# Editing a Nanobody Against 5-Carboxymethyl-2-Hydroxymuconate Isomerase

The starting design was a 115-residue nanobody modelled against a helical face of 5-carboxymethyl-2-hydroxymuconate isomerase from Parashewanella. All structures were computer models, and every effect on binding was calculated from them rather than measured. Numbering runs sequentially along each chain.

Target sequence: MPHCIIEHSDDFNSSILVEAVFKGALTSRLFESQDIKVRAQPFSHYQVGFKRSAFIHVTLRMMSGRGYEQKVNLVQSVVEQLKGLNYDEVSITTEIQEIDERTYCKQLV

Starting design: QVQLQESGGGLVQAGGSLRLSCAASGSVSISNMVTWYRQAPGKQREWVATMTPDGRTSYASSVEGRFTLSRDNAKNTVYLQMNSLKPEDTAVYYCNLLTERADYWGQGTQVTVSS

Here is the predicted structure of the unmutated complex.
């Protein structure tokens, strides 16, 4: 289970970013495809430096317990897919935020 | 062992059309995530187009409106229809199939667009 949350400047098509991040998460081989949930939020109001440079930021919410190397590989896999889109002059950042299993619940209905 | 086979590349004049095929073997289904990439000499491989398992398509801005993906499930094949070709479309085109188990890559097919 990862929840992959994309926050980005409105220069980009969100669905293209969603596809790239999904592919990155799956190629990490840490998760089954049905467990990967990706969503995006574009921002039309933001500031990055004086030039209002474009940005893409990904937060990967996942259960604790994975090793450091596994988590680094996940981050790298996601970043590589976003780099493969060949955008110019964009800040791409990705981080992991672990979820406490004791307060997590999943239901399929 | 080869599980994807690209075909349909060739030499074409600017403004012309080509249709590339990515045929998967019976052991591997095109009802997974299929992505086309291309690589021109001296450049990085770049994303061109994606078809998701549920049939949604997306395109790089450089090709949108000119390239169209389609799928024939009976033939286990994804097609990339390339219209209004430009010299900058000259590249080796690669098909990638991402499944639960593995990534599969074809060998590539050369597309050359003359002015």
């Amino acid at each position: 289970m990862p929840h992959c949350i994309i926050e980005h400047s409105d220069d980009f098509n969100s669905s293209i970013l969603v596809e790239a991040v999904f592919k990155g998460a799956l190629t990490s081989r840490l998760f089954e495809s049905q467990d990967i949930k990706v969503r995006a939020q574009p921002f039309s109001h933001y500031q990055v430096g004086f030039k209002r440079s474009a940005f893409i930021h990904v937060t990967l919410r996942m259960m604790s317990g994975r090793g450091y190397e596994q988590k680094v590989n996940l981050v790298q896999s996601v970043v590589e897919q976003l780099k493969g889109l060949n955008y110019d002059e964009v800040s791409i950042t990705t981080e992991i935020q672990e979820i406490d299993e004791r307060t997590y619940c999943k239901q399929l209905v | 062992q080869v599980q994807l086979q690209e075909s349909g590349g060739g030499l074409v004049q600017a403004g012309g059309s080509l249709r590339l095929s990515c045929a998967a073997s019976g052991s591997v289904s095109i009802s997974n995530m299929v992505t086309w990439y291309r690589q021109a000499p001296g450049k990085q491989r770049e994303w061109v187009a994606t078809m998701t398992p549920d049939g949604r398509t997306s395109y790089a801005s450089s090709v949108e409106g000119r390239f169209t993906l389609s799928r024939d499930n009976a033939k286990n094949t994804v097609y990339l229809q390339m219209n209004s070709l430009k010299p900058e479309d000259t590249a080796v085109y690669y098909c990638n199939l991402l499944t639960e188990r593995a990534d599969y890559w074809g060998q590539g097919t050369q597309v050359t667009v003359s002015s």

The binder surrounded target Lys23, with Met33 and Leu98 packed against it and Thr35, Tyr37 and Asn96 hydrogen-bonded to it. In CDR2, Thr52, Arg56 and Ser58 met target Glu19, while the CDR3 backbone bonded to target Arg29. Framework Trp47 lay against target Ile16 and Leu85. Each design was compared with the parent sequence, meaning the best one so far.

## Design 1

The edits p.Met33Leu + p.Thr52Tyr + p.Glu100Asp were predicted to destabilize the complex severely. They touched all three CDRs, altering the side chains that had faced target Phe22 and Lys23, Glu19, and Ser33. No reliable pose emerged, so the loss could not be traced to a particular contact.

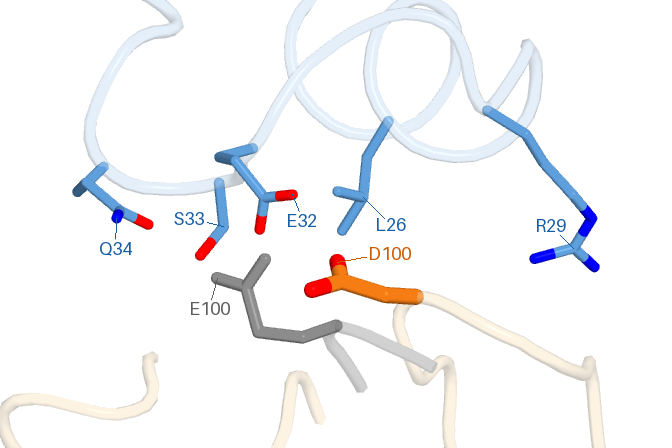
The p.Glu100Asp edit is shown near target Arg29, Glu32 and Ser33, with the old side chain gray, the new one orange and target residues blue. Dashes in these pictures mark polar contacts in a single prediction; the description keeps to bonds found in a majority of the models.

## Design 2

With p.Arg101Gly + p.Asp103Glu, the design ranked lower. Both CDR3 positions had only grazed target Arg29, and the longer Glu103 added just faint contact with Lys23 and Thr27. Binder Ala102, between them, lost its backbone hydrogen bond to Arg29, suggesting that peripheral edits could disturb the loop's main chain.

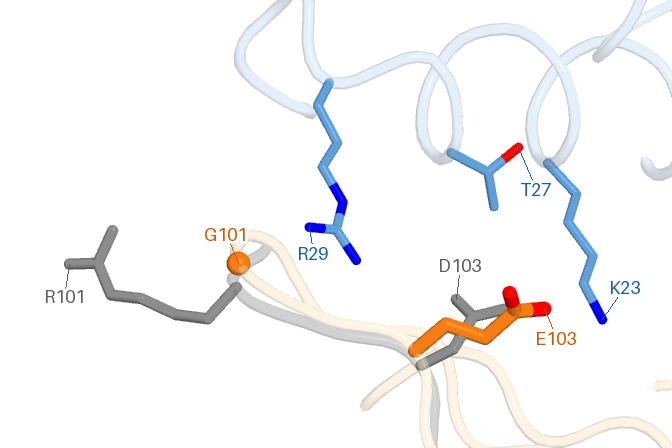
The edits p.Arg101Gly + p.Asp103Glu are shown with target Lys23, Thr27 and Arg29.

## Design 3

The predicted effect of p.Met33Leu + p.Leu98Ala + p.Ala102Gly was strongly negative, and the binder's placement became uncertain. Its Leu98 had covered target Lys23, Leu26 and Thr27. Alanine's methyl group probably could not fill that space, although the other edits may have contributed.

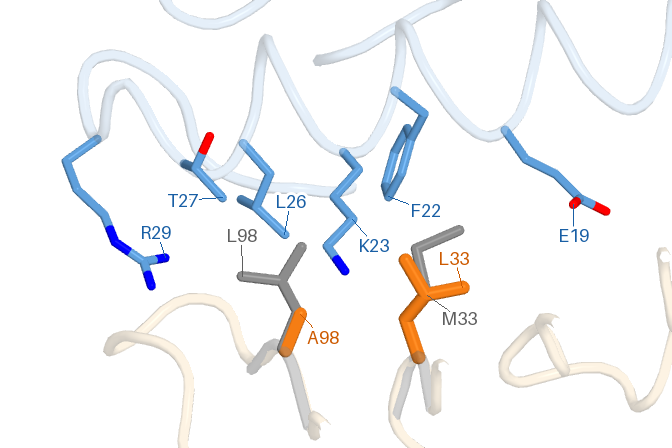
The edits p.Met33Leu + p.Leu98Ala are overlaid on the parent's pose near target Phe22, Lys23, Leu26 and Thr27.

## Design 4

The pair p.Glu100Asp + p.Ala102Gly was predicted to stabilize the complex, and this design became the parent sequence. Like the glutamate before it, binder Asp100 hydrogen-bonded to target Ser33 and sat near the like-charged Glu32. Both edited positions kept their backbone bonds to Arg29. These unchanged contacts did not explain the gain, though a shorter acid and a flexible glycine may have eased the loop's fit.

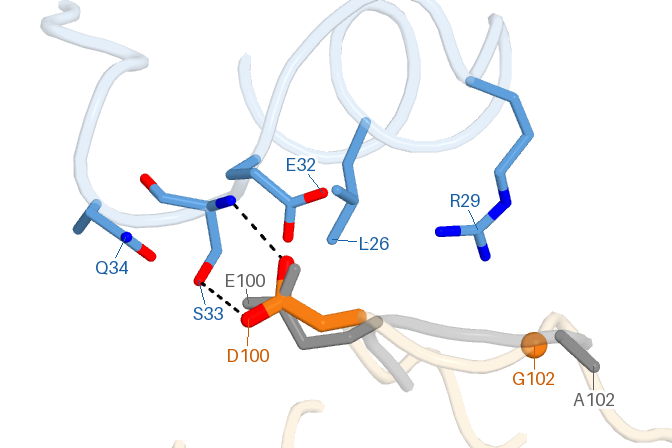
The edits p.Glu100Asp + p.Ala102Gly are shown with target Arg29, Glu32 and Ser33.

## Design 5

The edits p.Thr99Gly + p.Asp100Gly ranked far lower and gave no dependable pose. They removed the carboxylate beside target Ser33 and made the CDR3 segment facing Arg29 glycine-rich. Glycine can still form backbone hydrogen bonds, but its freedom may have made the required shape harder to hold.

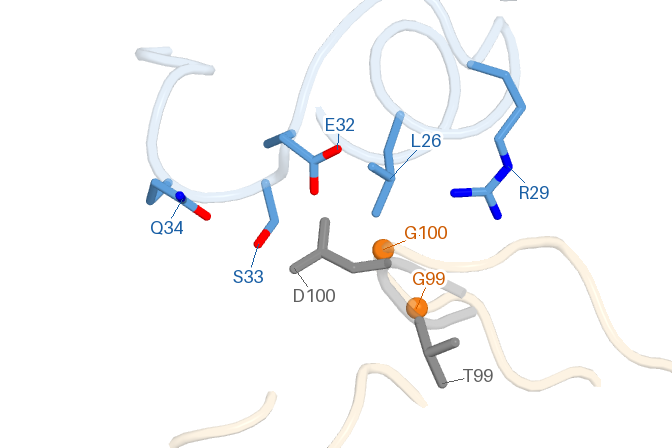
The edits p.Thr99Gly + p.Asp100Gly are overlaid on the parent's pose near target Arg29 and Ser33.

## Design 6

The combination p.Ser31Asn + p.Thr52Tyr + p.Leu98Ala was predicted to be very harmful, leaving the pose unresolved. In the parent, binder Ser31 had no steady contact and Thr52 only brushed target Glu19. Leu98 had packed against target Lys23 and Leu26, making its truncation the likeliest cause.

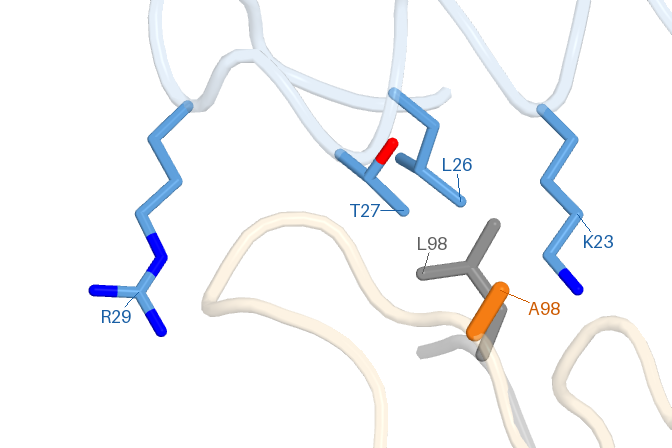
The p.Leu98Ala edit is shown with target Lys23, Leu26 and Thr27.

## Design 7

Together, p.Thr52Tyr + p.Thr99Tyr + p.Arg101Gly were predicted to be harmless but brought no clear gain, so the parent stayed. Binder Tyr52 packed against and hydrogen-bonded to target Glu19, and Thr50 gained contacts with Glu19 and Lys23. In CDR3, however, Tyr99 only skimmed target Leu26, and positions 99 and 100 lost their backbone bonds to Arg29. A gain in one loop apparently offset a loss in the other.

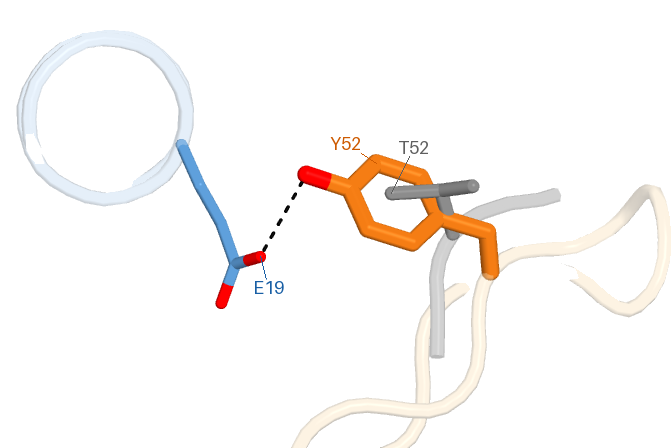
The p.Thr52Tyr edit is shown beside target Glu19.

## Design 8

For p.Thr99Tyr + p.Arg101Gly, the predicted effect was strongly negative. The same backbone bonds to target Arg29 disappeared, without the added CDR2 contacts. This design differed from design 7 only at position 52, so the comparison isolated Tyr52 as helpful in that background.

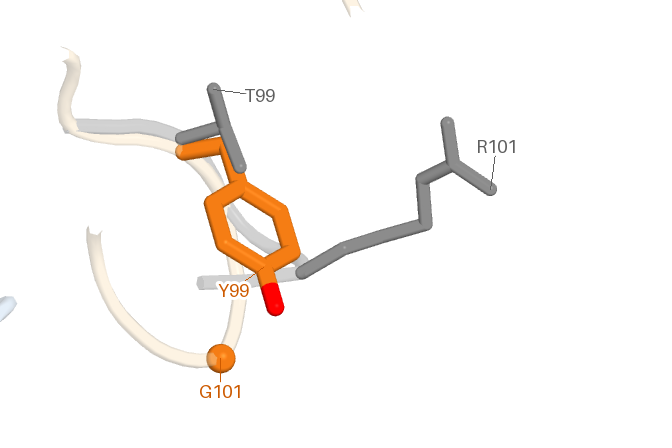
The edits p.Thr99Tyr + p.Arg101Gly are shown with no target residue near enough to draw.

## Design 9

The design carrying p.Thr99Tyr + p.Asp103Glu ranked far below the parent. Binder positions 99 and 100 again lost their backbone bonds to target Arg29, and Asp100 no longer packed against Ser33. Glu103 made only glancing contacts. The recurring loss suggested that the bulky Tyr99 displaced the backbone while gaining almost no packing.

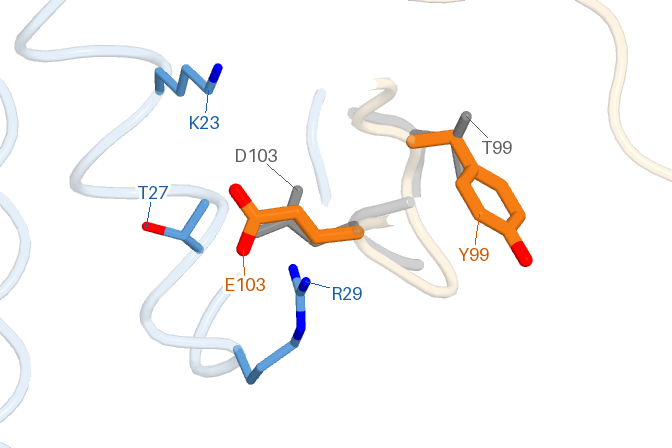
The edits p.Thr99Tyr + p.Asp103Glu are shown with target Lys23, Thr27 and Arg29.

## Design 10

The edits p.Thr99Ile + p.Gly102Ala were predicted to destabilize the complex greatly, and no credible pose was found. Both positions had bonded to target Arg29 through the backbone. Isoleucine keeps threonine's branching but replaces its hydroxyl with a larger, nonpolar group, while alanine restricts the backbone more than glycine. Either change could have upset the loop.

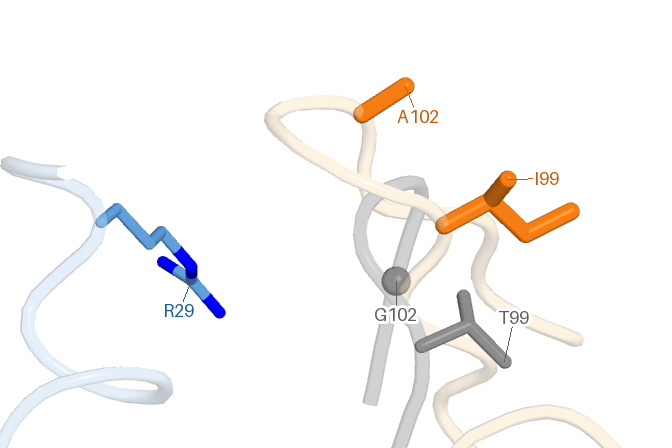
The edits p.Thr99Ile + p.Gly102Ala are shown beside target Arg29.

## Design 11

With p.Thr52Asn + p.Asp100Asn, the design ranked lower and adopted a different pose. Binder Asn100 left target Arg29 and Ser33 to pack against Leu85 and Tyr87 and bond to the Leu85 backbone. Asn52 lay marginally against target Gln81, rather than Glu19. Removing the charge near target Glu32 thus brought no predicted benefit in this pairing.

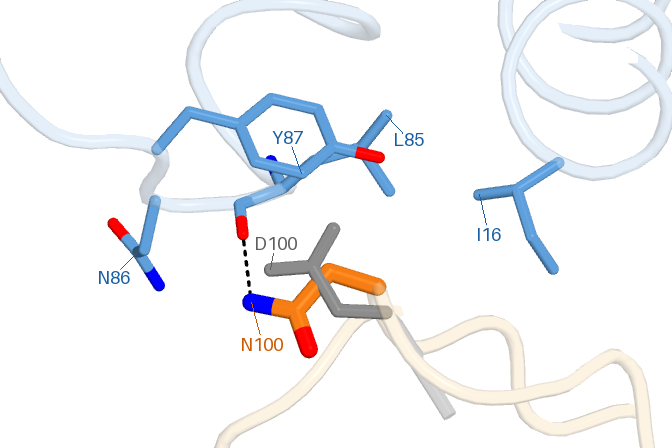
The p.Asp100Asn edit is shown near target Leu85 and Tyr87, with the old binder overlaid on the new pose.

## Design 12

The pair p.Ser58Arg + p.Asp100Leu was predicted to be very harmful, with no trustworthy placement. Binder Ser58 had hydrogen-bonded to target Glu19. Arginine offered a complementary charge but may have been too long, and leucine could not reproduce the side-chain hydrogen bonding of Asp100 at target Ser33.

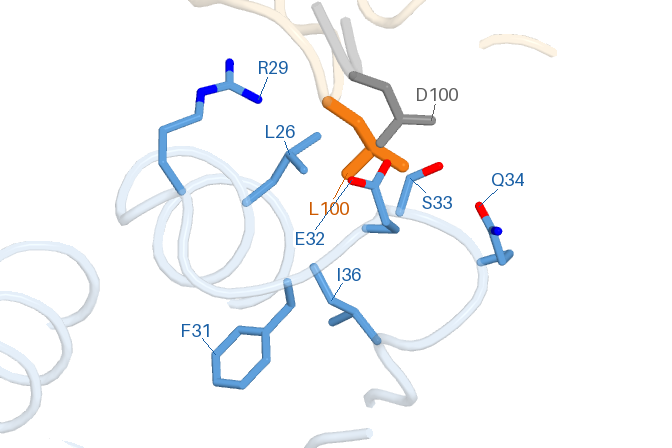
The p.Asp100Leu edit is overlaid on the parent's pose near target Arg29, Glu32 and Ser33.

## Design 13

The edits p.Thr52Tyr + p.Leu98Ala + p.Arg101Gly ranked far lower and left the pose in doubt. Tyr52 and Gly101 had been compatible with a defined pose in design 7. Suspicion therefore fell again on the loss of binder Leu98's packing against target Lys23 and Leu26.

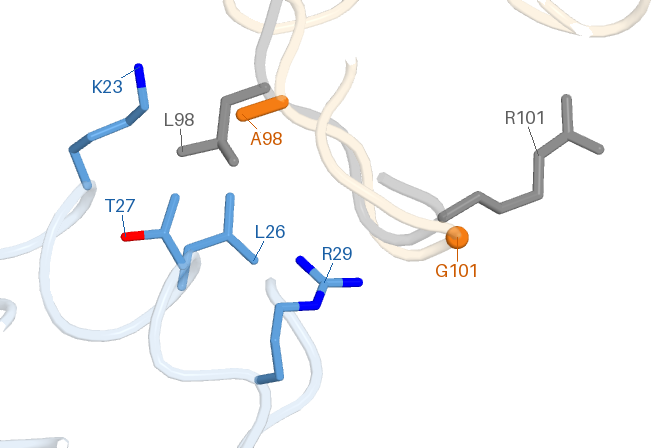
The edits p.Leu98Ala + p.Arg101Gly are shown with target Lys23, Leu26 and Arg29.

## Design 14

The predicted effect of p.Met33Leu + p.Thr52Tyr + p.Arg101Gly was positive, and this design became the parent sequence. Binder Leu33 kept methionine's packing against target Phe22 and Lys23, while Gly101 barely reached Arg29. Tyr52 offered target Glu19 both a ring to pack against and a hydrogen bond, and Thr50 engaged Glu19 and Lys23. The CDR2 contacts of design 7 thus returned without sacrificing Thr99's bond to Arg29, a plausible source of the gain, although no edit was tested alone.

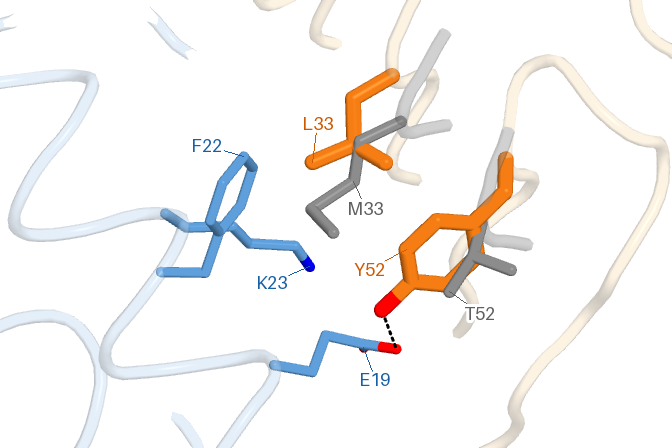
The edits p.Met33Leu + p.Thr52Tyr are shown with target Glu19, Phe22 and Lys23.

## Design 15

The combination p.Leu33Trp + p.Leu98Ser + p.Thr99Phe was predicted to destabilize the complex severely, and no pose could be assigned with confidence. Tryptophan may have crowded target Phe22 and Lys23, while serine offered little nonpolar surface to Leu26. Phenylalanine added bulk where the binder's backbone had met Arg29.

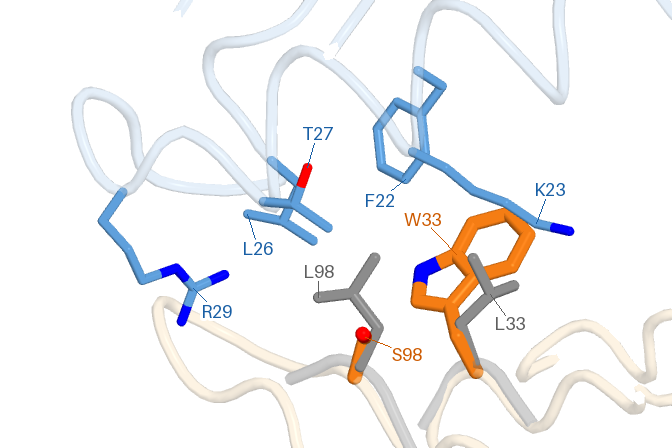
The edits p.Leu33Trp + p.Leu98Ser are overlaid on the parent's pose near target Phe22, Lys23 and Leu26.

## Design 16

The edits p.Leu98Arg + p.Asp100Leu ranked far lower, without a convincing pose. In the parent's arrangement, arginine would have brought positive charge near target Lys23, and leucine would have replaced the polar partner of target Ser33. Both were plausible mismatches.

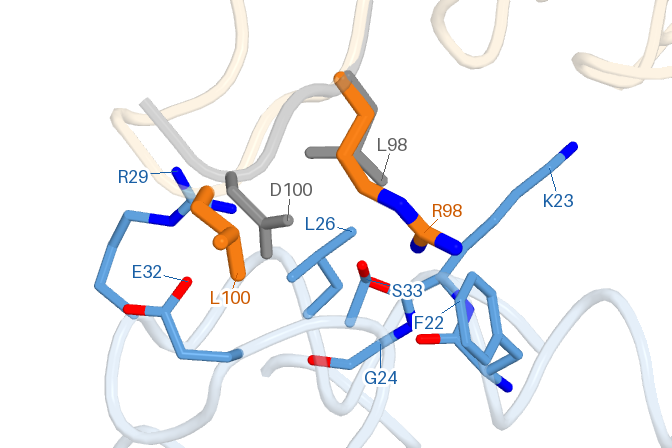
The edits p.Leu98Arg + p.Asp100Leu are overlaid on the parent's pose near target Lys23, Leu26 and Ser33.

## Design 17

For p.Tyr52Phe + p.Leu98Phe, the predicted effect was strongly negative and the pose was indeterminate. Binder position 52 lost the hydroxyl suited to bonding with target Glu19. Position 98 stayed hydrophobic, but a rigid ring may have fitted poorly against target Lys23, Leu26 and Thr27.

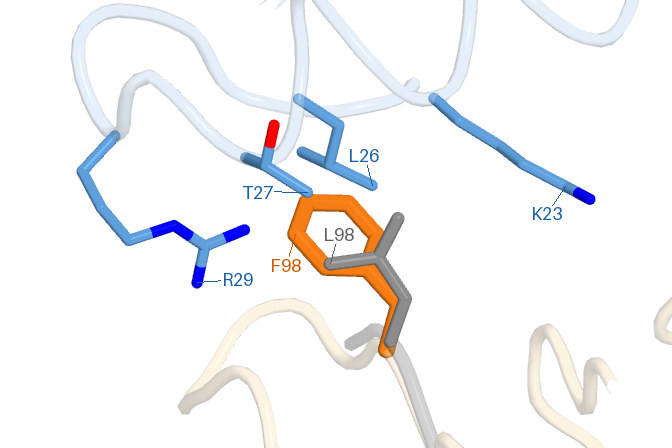
The p.Leu98Phe edit is overlaid on the parent's pose near target Lys23, Leu26 and Thr27.

## Design 18

The pair p.Thr35Gln + p.Ser58Lys was predicted to be very harmful and yielded no reliable pose. Binder Thr35 and Ser58 had hydrogen-bonded to target Lys23 and Glu19, respectively. Their replacements were also polar, but probably too long to preserve that geometry.

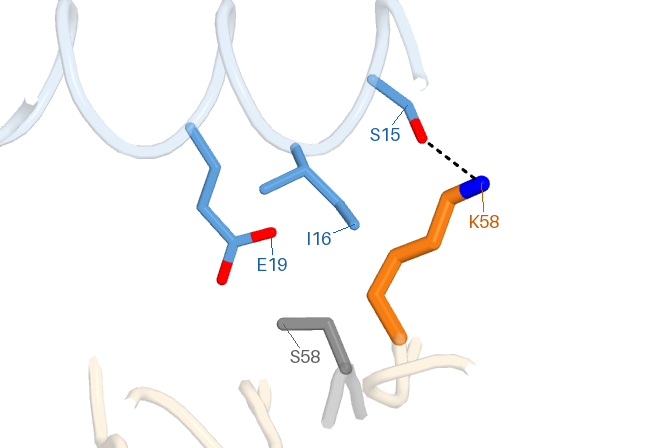
The p.Ser58Lys edit is shown with target Ser15, Ile16 and Glu19.

## The best design and what the target favors

Design 14 ranked highest, far above the start, with a confidently modelled interface. It carried p.Met33Leu + p.Thr52Tyr + p.Glu100Asp + p.Arg101Gly + p.Ala102Gly. The first three edits had ranked far lower in design 1, so their predicted value depended on the glycine edits that accompanied them.

Final sequence: QVQLQESGGGLVQAGGSLRLSCAASGSVSISNLVTWYRQAPGKQREWVATMYPDGRTSYASSVEGRFTLSRDNAKNTVYLQMNSLKPEDTAVYYCNLLTDGGDYWGQGTQVTVSS

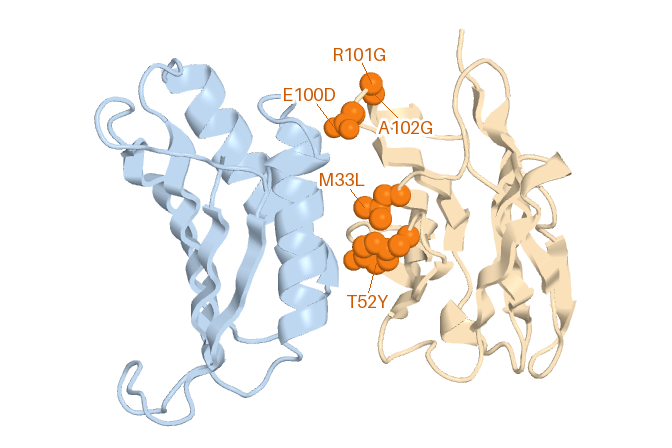
The whole final complex is shown with the target pale blue, the binder pale orange and the side chains that differ from the start as orange spheres.

The predictions favored medium-sized nonpolar side chains against the target's Phe22–Thr27 stretch: leucine at binder positions 33 and 98. Around target Glu19 and Lys23, they favored Tyr52 together with the short hydroxyl-bearing Thr35, Thr50 and Ser58. In CDR3, they favored Thr99 and Asp100, whose backbone met target Arg29, with Asp100 also bonding to Ser33 and glycines following. Framework Trp47 against target Ile16 and Leu85, and Tyr37 bonded to Gln81, completed the final interface but were never varied.

Because edits came in groups, the cautions are inferences. The predictions argued against shrinking, enlarging or charging Leu98, replacing Thr99, removing the acid at position 100, and lengthening the side chains at 35 and 58, even when a new charge appeared to complement the target.